# Side-chain swaps in a minibinder against phosphinothricin acetyltransferase

A leucine on a surface helix marks the binding site on this phosphinothricin acetyltransferase from the Bacteroidota/Chlorobiota group. Beside the helix lie two glutamate-bearing loops, one presenting a proline and the other a phenylalanine. All structures and outcomes here are computed predictions, untested by experiment.

Target sequence: MNIHFKPIQESDFTKIKKIYDYYILTSTATFHTEPITIQELKESIYINHPIYLSFGIFREDEFIGFTYLCPYKKRQAYNRSAEITLYFQPEVTGKGIGKTVIQFMDREAKKIGLKNLLAVICAENMGSIQLFKKNDYVECAHFKNVGEKFERILDVVIYQKEL

Starting minibinder, 71 residues: SLSYDEIKENVGKIAKRMSRKKLRETVKDFADTFGLTDDFAKLYKELAPMRDKYIEENKEVLAAQEAAAAQ

At the outset, binder helix 1 runs from target L25 toward the target's F150 loop, while helix 2 reaches from target E34 and P35 back to Y22 and L25. Each candidate is made from the current lead, the best design up to that point.

## 1. K22→H/T26→I/F34→Y

Versus the starting design, the K22→H/T26→I/F34→Y candidate is predicted to be the weaker binder. It cannot be placed reliably, so its contacts are unknown. In the lead, binder K22 forms a salt bridge with target E34, binder T26 rests on target P35, and binder F34 meets target Y22 and L25. A mostly neutral histidine would weaken the charge pairing, and tyrosine may push a hydroxyl into a nonpolar contact.

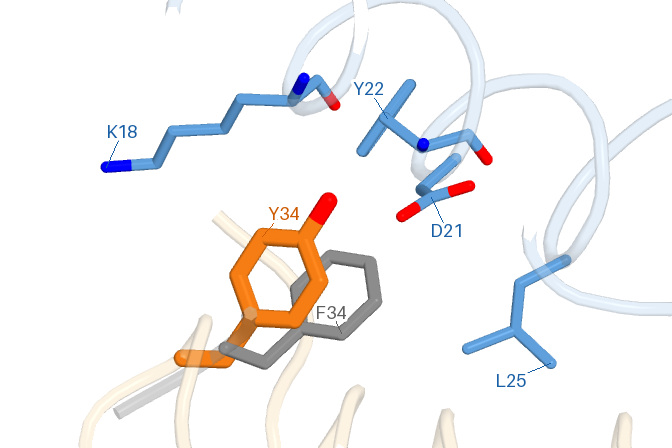
F34→Y laid onto the earlier pose, with the old side chain in gray, the new one in orange, and target K18, D21, Y22 and L25 in blue. Each close-up shows one of several predicted models, with close polar atoms joined by dashes; the text goes by what most predictions agree on, which may be fewer bonds.

## 2. K22→R/D29→G/K42→E

Of the current lead and the K22→R/D29→G/K42→E candidate, the better predicted binder is the candidate. Binder R22 keeps the salt bridge to target E34, G29 largely withdraws from target P35, and position 42 stays off the interface. Binder L2, F30 and T33 gain packing on target Y22, E34 and K18, respectively, while binder N10 leaves target F150. Removing the aspartate may let helix 2 settle more snugly. All three swaps carry forward.

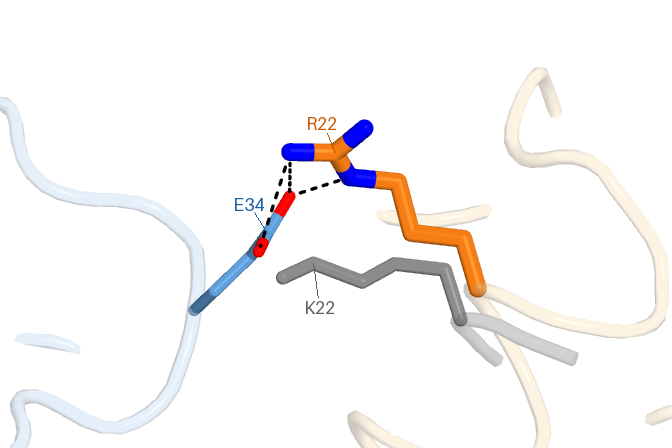
K22→R beside target E34.

## 3. K13→R/R22→N/F30→Y

Carrying K13→R/R22→N/F30→Y, the binder is expected to engage the target far less readily. No dependable complex emerges. In the lead, binder F30 nestles among target D21, I24, L25, E34 and P35, where an added hydroxyl may not fit. Asparagine cannot reproduce the salt bridge from binder R22 to target E34, and the effect of replacing binder K13, which lies on target F150, cannot be separated out.

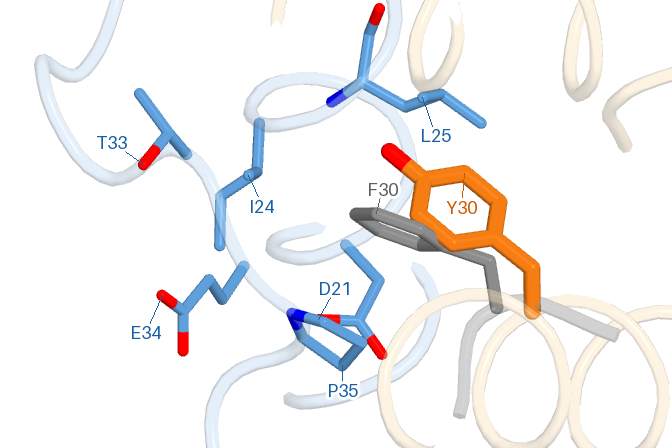
F30→Y laid onto the earlier pose, among target D21, I24, L25, T33, E34 and P35.

## 4. L2→F/K16→R/T26→V

For L2→F/K16→R/T26→V, the computed binding outlook is likely neutral. Binder F2 covers target Y22, L25 and T26 as leucine does, R16 retains the salt bridge to target E151, and V26 touches target E34 as well as P35. Hydrogen bonds appear from binder T33 to target K17 and from binder Y54 to target E151, but binder I7 and K13 lose their packing. Gains and losses may cancel, and the lead is unchanged.

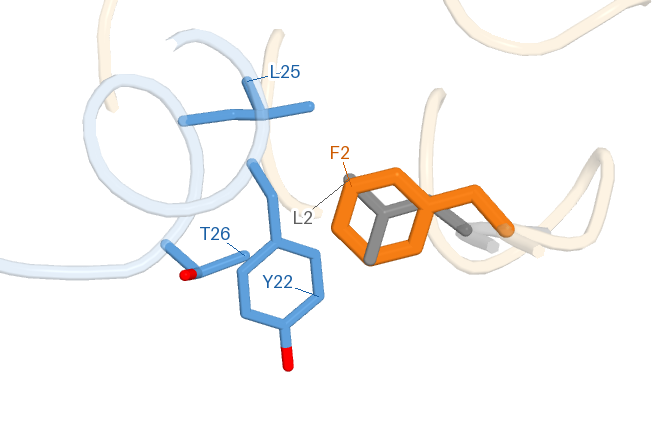
L2→F against target Y22, L25 and T26.

## 5. S3→I/E25→R

With S3→I/E25→R, the predicted affinity for the target rises. Neither original residue makes a lasting contact. Binder I3 now lays a nonpolar side chain against target Y22, and binder R25 forms a salt bridge with target E34, which a glutamate would tend to repel. Binder E6 takes over target L25 and T26 as binder L2 disengages, and binder N10 regains target F150. Either swap could account for the gain, and both enter the lead.

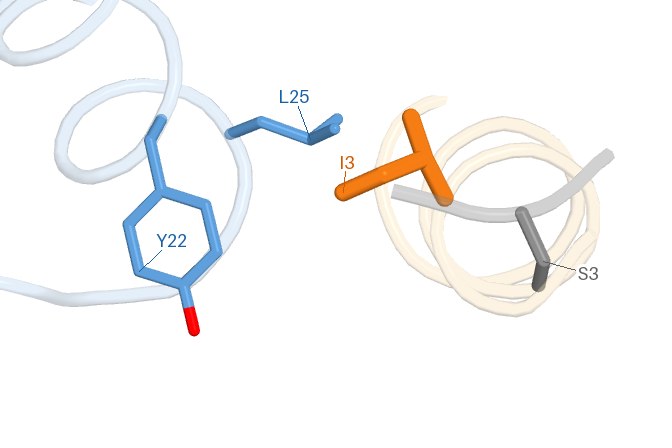
S3→I near target Y22 and L25.

## 6. K13→R/R17→K/F30→W

Versus the current lead, the K13→R/R17→K/F30→W candidate is modelled as much the weaker binder. Its position on the target is unresolved. Tryptophan may be too large for the space binder F30 fills between the target's helix and its P35 loop. The other swaps preserve charge but could disturb the packing of binder K13 on target F150 and E151, or the salt bridge from binder R17 to target E148.

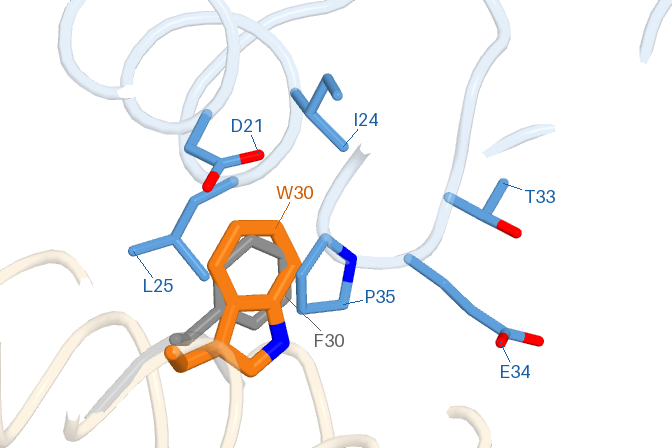
F30→W among target D21, I24, L25, T33, E34 and P35.

## 7. I3→S/R22→K/F34→E

Between the current lead and the I3→S/R22→K/F34→E candidate, the better predicted binder is the lead, by a wide margin. The candidate finds no convincing placement. Serine gives up the bulk that binder I3 sets against target Y22, and lysine shortens a partner of target E34. Binder F34 lies on target K18, D21 and Y22 in the lead, so glutamate there would trade aromatic packing for a negative charge near an aspartate.

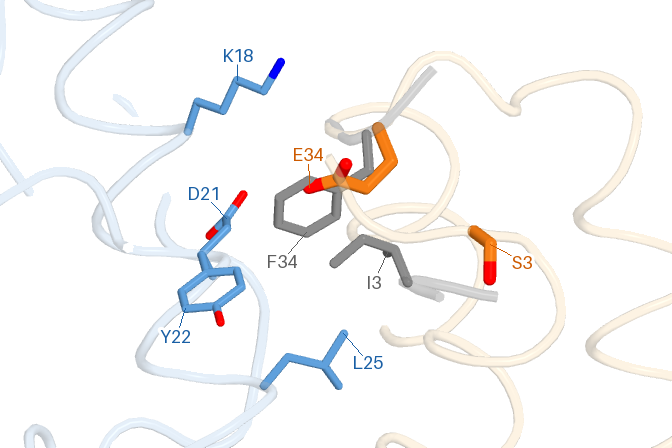
F34→E and I3→S with target K18, D21, Y22 and L25.

## 8. K13→L/I14→L/G29→S

Given K13→L/I14→L/G29→S, the design is predicted to bind much less readily. Binder L13 holds target F150 but not E151, L14 settles on target T33, and S29 presses on target P35, which glycine only grazes. Target E34 loses both its salt bridge with binder R25 and its packing with binder F30. The serine may be nudging helix 2 away from that loop, although this candidate alone cannot assign the cause.

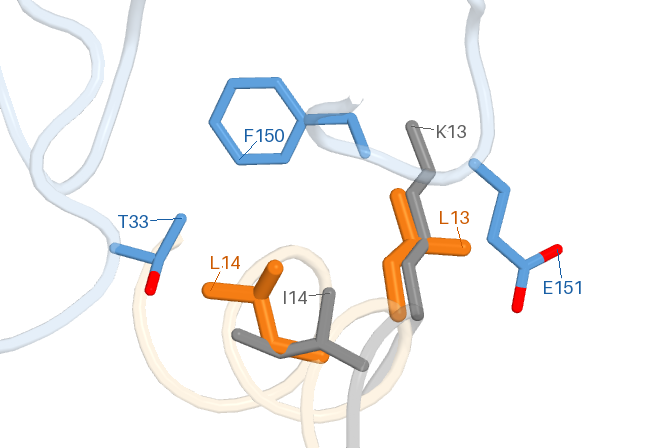
K13→L and I14→L with target T33, F150 and E151.

## 9. N10→L/K13→I

The modelled binding outlook for N10→L/K13→I is strongly negative. Binder I13 preserves the packing on target F150 and E151. Binder L10 touches target L25 and F150 but lacks the amide through which asparagine hydrogen-bonds to the L25 backbone. Binder E6 also leaves target L25, and binder R25 parts from target E34. The hydrogen bond plausibly fixes the binder's alignment in a way that nonpolar contact cannot.

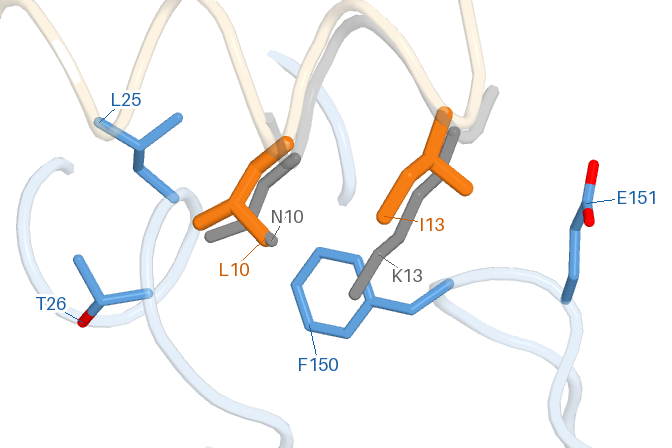
N10→L and K13→I with target L25, T26, F150 and E151.

## 10. R25→E/G29→D/E60→A

With R25→E/G29→D/E60→A, the computed affinity falls. Reversing the charge at binder position 25 removes its salt bridge to target E34. Binder D29 contacts target P35 and pairs with target K17, but also sits near the like-charged target D21. Binder position 60 is away from the interface. The lost bridge and the repulsion probably outweigh the gains, which include new packing by binder I14 and M18.

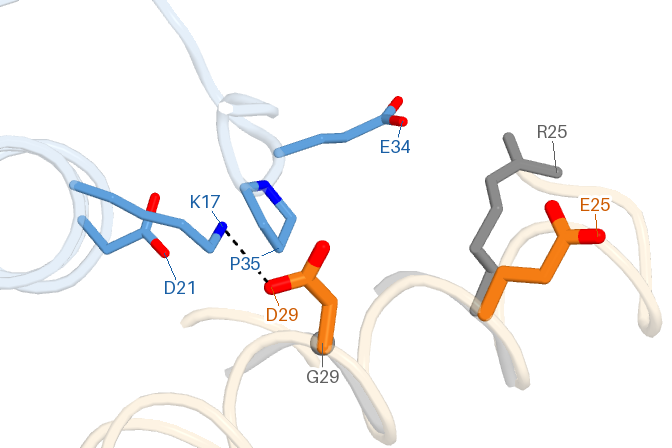
G29→D and R25→E with target K17, D21, E34 and P35.

## 11. N10→F/T26→F

Versus the current lead, the N10→F/T26→F candidate is expected to be a far weaker binder. No trustworthy bound structure is available to explain why. Phenylalanine at binder position 10 cannot donate the side-chain hydrogen bond to the target L25 backbone. At binder position 26, its ring may crowd target E34 and P35, which the small threonine already reaches.

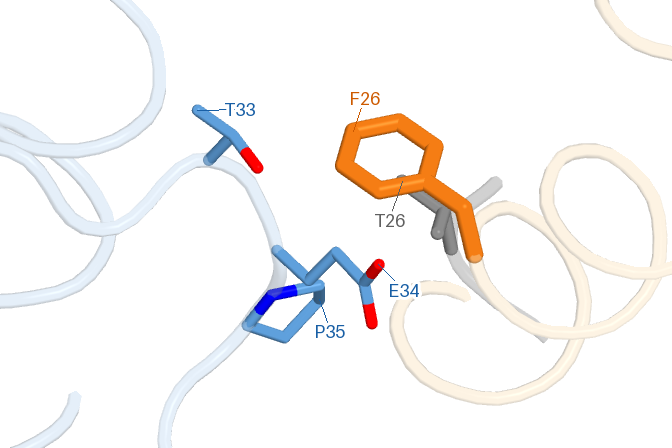
Binder T26→F laid onto the earlier pose, beside target T33, E34 and P35.

## 12. E6→N/K13→Y/F34→V

Of the current lead and the E6→N/K13→Y/F34→V candidate, the lead is by far the better predicted binder. The candidate's binding geometry is uncertain. Valine probably cannot span target K18, D21 and Y22 as binder F34 does. Asparagine shortens the side chain lying across target L25 and T26, while tyrosine puts a rigid ring where a flexible lysine meets target F150 and E151.

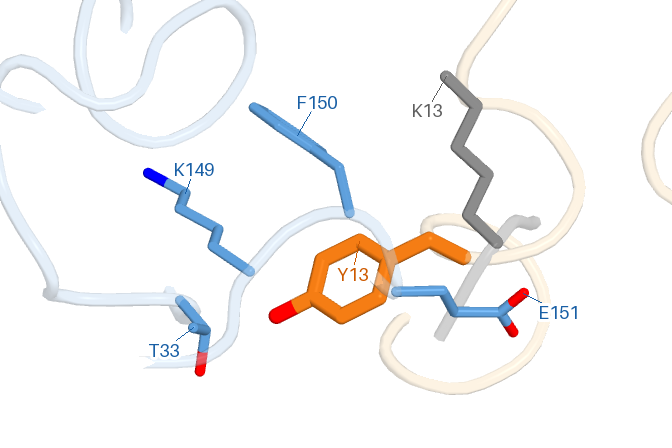
K13→Y with target T33, K149, F150 and E151.

## 13. K13→L/I14→L/P49→A

Bearing K13→L/I14→L/P49→A, the design is now expected to bind more readily. Binder L13 covers target F150 and E151, and L14 packs against target T33 and F150, which isoleucine only brushes. Nonpolar leucines plausibly suit that aromatic ring. Binder position 49 makes no steady contact, though replacing proline may stabilize helix 3.

Candidate 8 places the same leucines on the same lead, so the contrast implies that G29→S is harmful, that P49→A is helpful, or both. All three of the present swaps are kept.

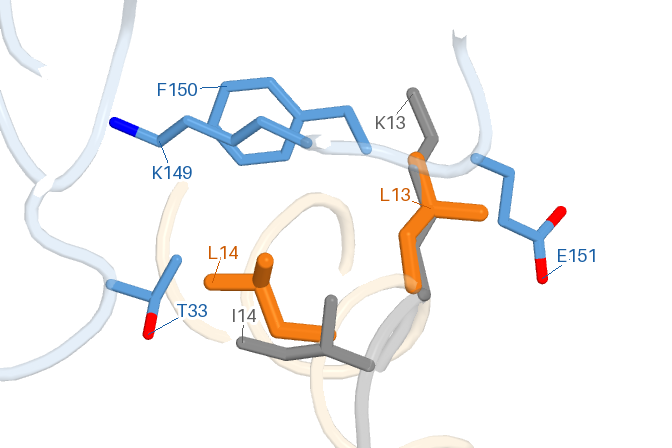
K13→L and I14→L with target T33, K149, F150 and E151.

## 14. L14→V/T26→I/G29→E

For L14→V/T26→I/G29→E, the predicted binding outlook is sharply negative. The shorter binder V14 loses target T33 and F150. Binder I26 reaches target E34 and P35, and binder E29 touches target P35 while pairing with target K17. Meanwhile, binder L13 and K16 stop packing on target E151, and binder R22 loses a hydrogen bond to target T33. Too little bulk on helix 1 and too much on helix 2 may together unseat the binder.

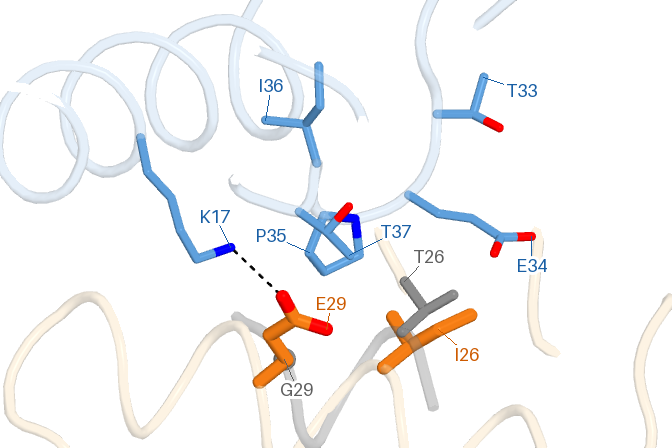
Binder T26→I and G29→E with target K17, T33, E34, P35, I36 and T37.

## 15. L13→H/R25→A/F30→L

With L13→H/R25→A/F30→L, the modelled affinity falls steeply. The complex is too uncertain to inspect, but each swap has a plausible cost. Histidine is a more polar neighbor for target F150, alanine cannot form a salt bridge with target E34, and leucine lacks the flat ring that binder F30 fits among target D21, I24, L25 and P35.

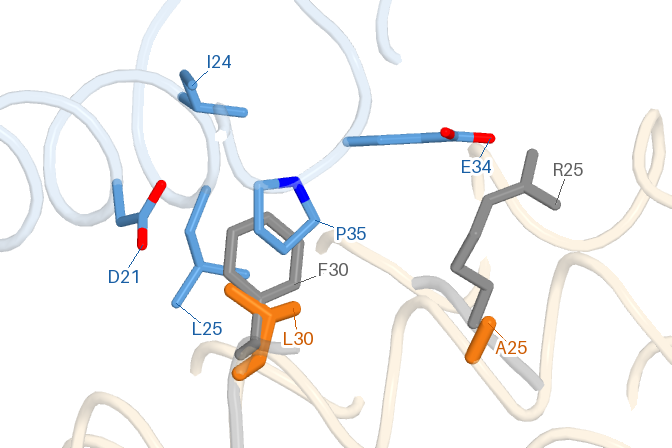
F30→L and R25→A with target D21, I24, L25, E34 and P35.

## 16. E6→S/I7→L/F30→L

Versus the current lead, the E6→S/I7→L/F30→L candidate is predicted to bind far more weakly. It adopts no well-defined position on the target. Binder E6, I7 and F30 all touch target L25 in the lead, so shrinking or reshaping them together may loosen the fit around that leucine.

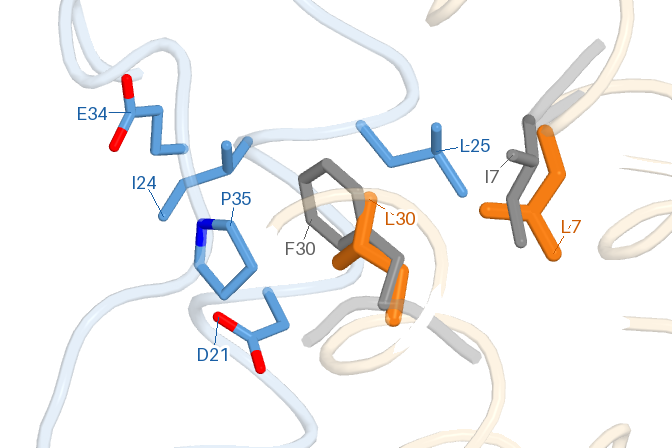
F30→L and I7→L with target D21, I24, L25, E34 and P35.

## The resulting design and the target's preferences

Candidate 13 is the best overall, with a confidently modelled interface and far better predicted binding than the start. It carries S3→I/K13→L/I14→L/K22→R/E25→R/D29→G/K42→E/P49→A.

Final sequence: SLIYDEIKENVGLLAKRMSRKRLRRTVKGFADTFGLTDDFAELYKELAAMRDKYIEENKEVLAAQEAAAAQ

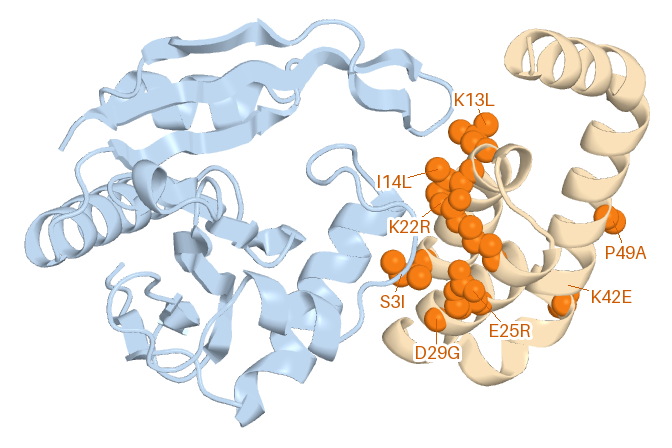
The whole final complex, with the target in pale blue, the binder in pale orange, and side chains that differ from the start as orange spheres.

Because every candidate combines swaps, preferences at single positions remain inferences. Along the target helix, the predictions favor close nonpolar packing: binder I3 on target Y22, binder I7 and the stem of E6 on target L25, and phenylalanines at binder positions 30 and 34. Polar anchors accompany this packing, with binder N10 hydrogen-bonded to the target L25 backbone and binder T33 to target D21.

At the loops, they favor binder leucines at 13 and 14 against target F150, and positive charge opposite the glutamates: binder R22 and R25 for target E34, R17 for target E148, and lysine or arginine at 16 for target E151. Facing target P35, the binder does best with small residues, threonine or valine at 26 and glycine at 29.

The predictions disfavor replacing binder F30 or F34, even with another aromatic, trading N10 for a nonpolar residue, or giving up a salt bridge to target E34. They also disfavor bulk at binder position 26 and serine or an acidic residue at 29, even one that pairs with target K17.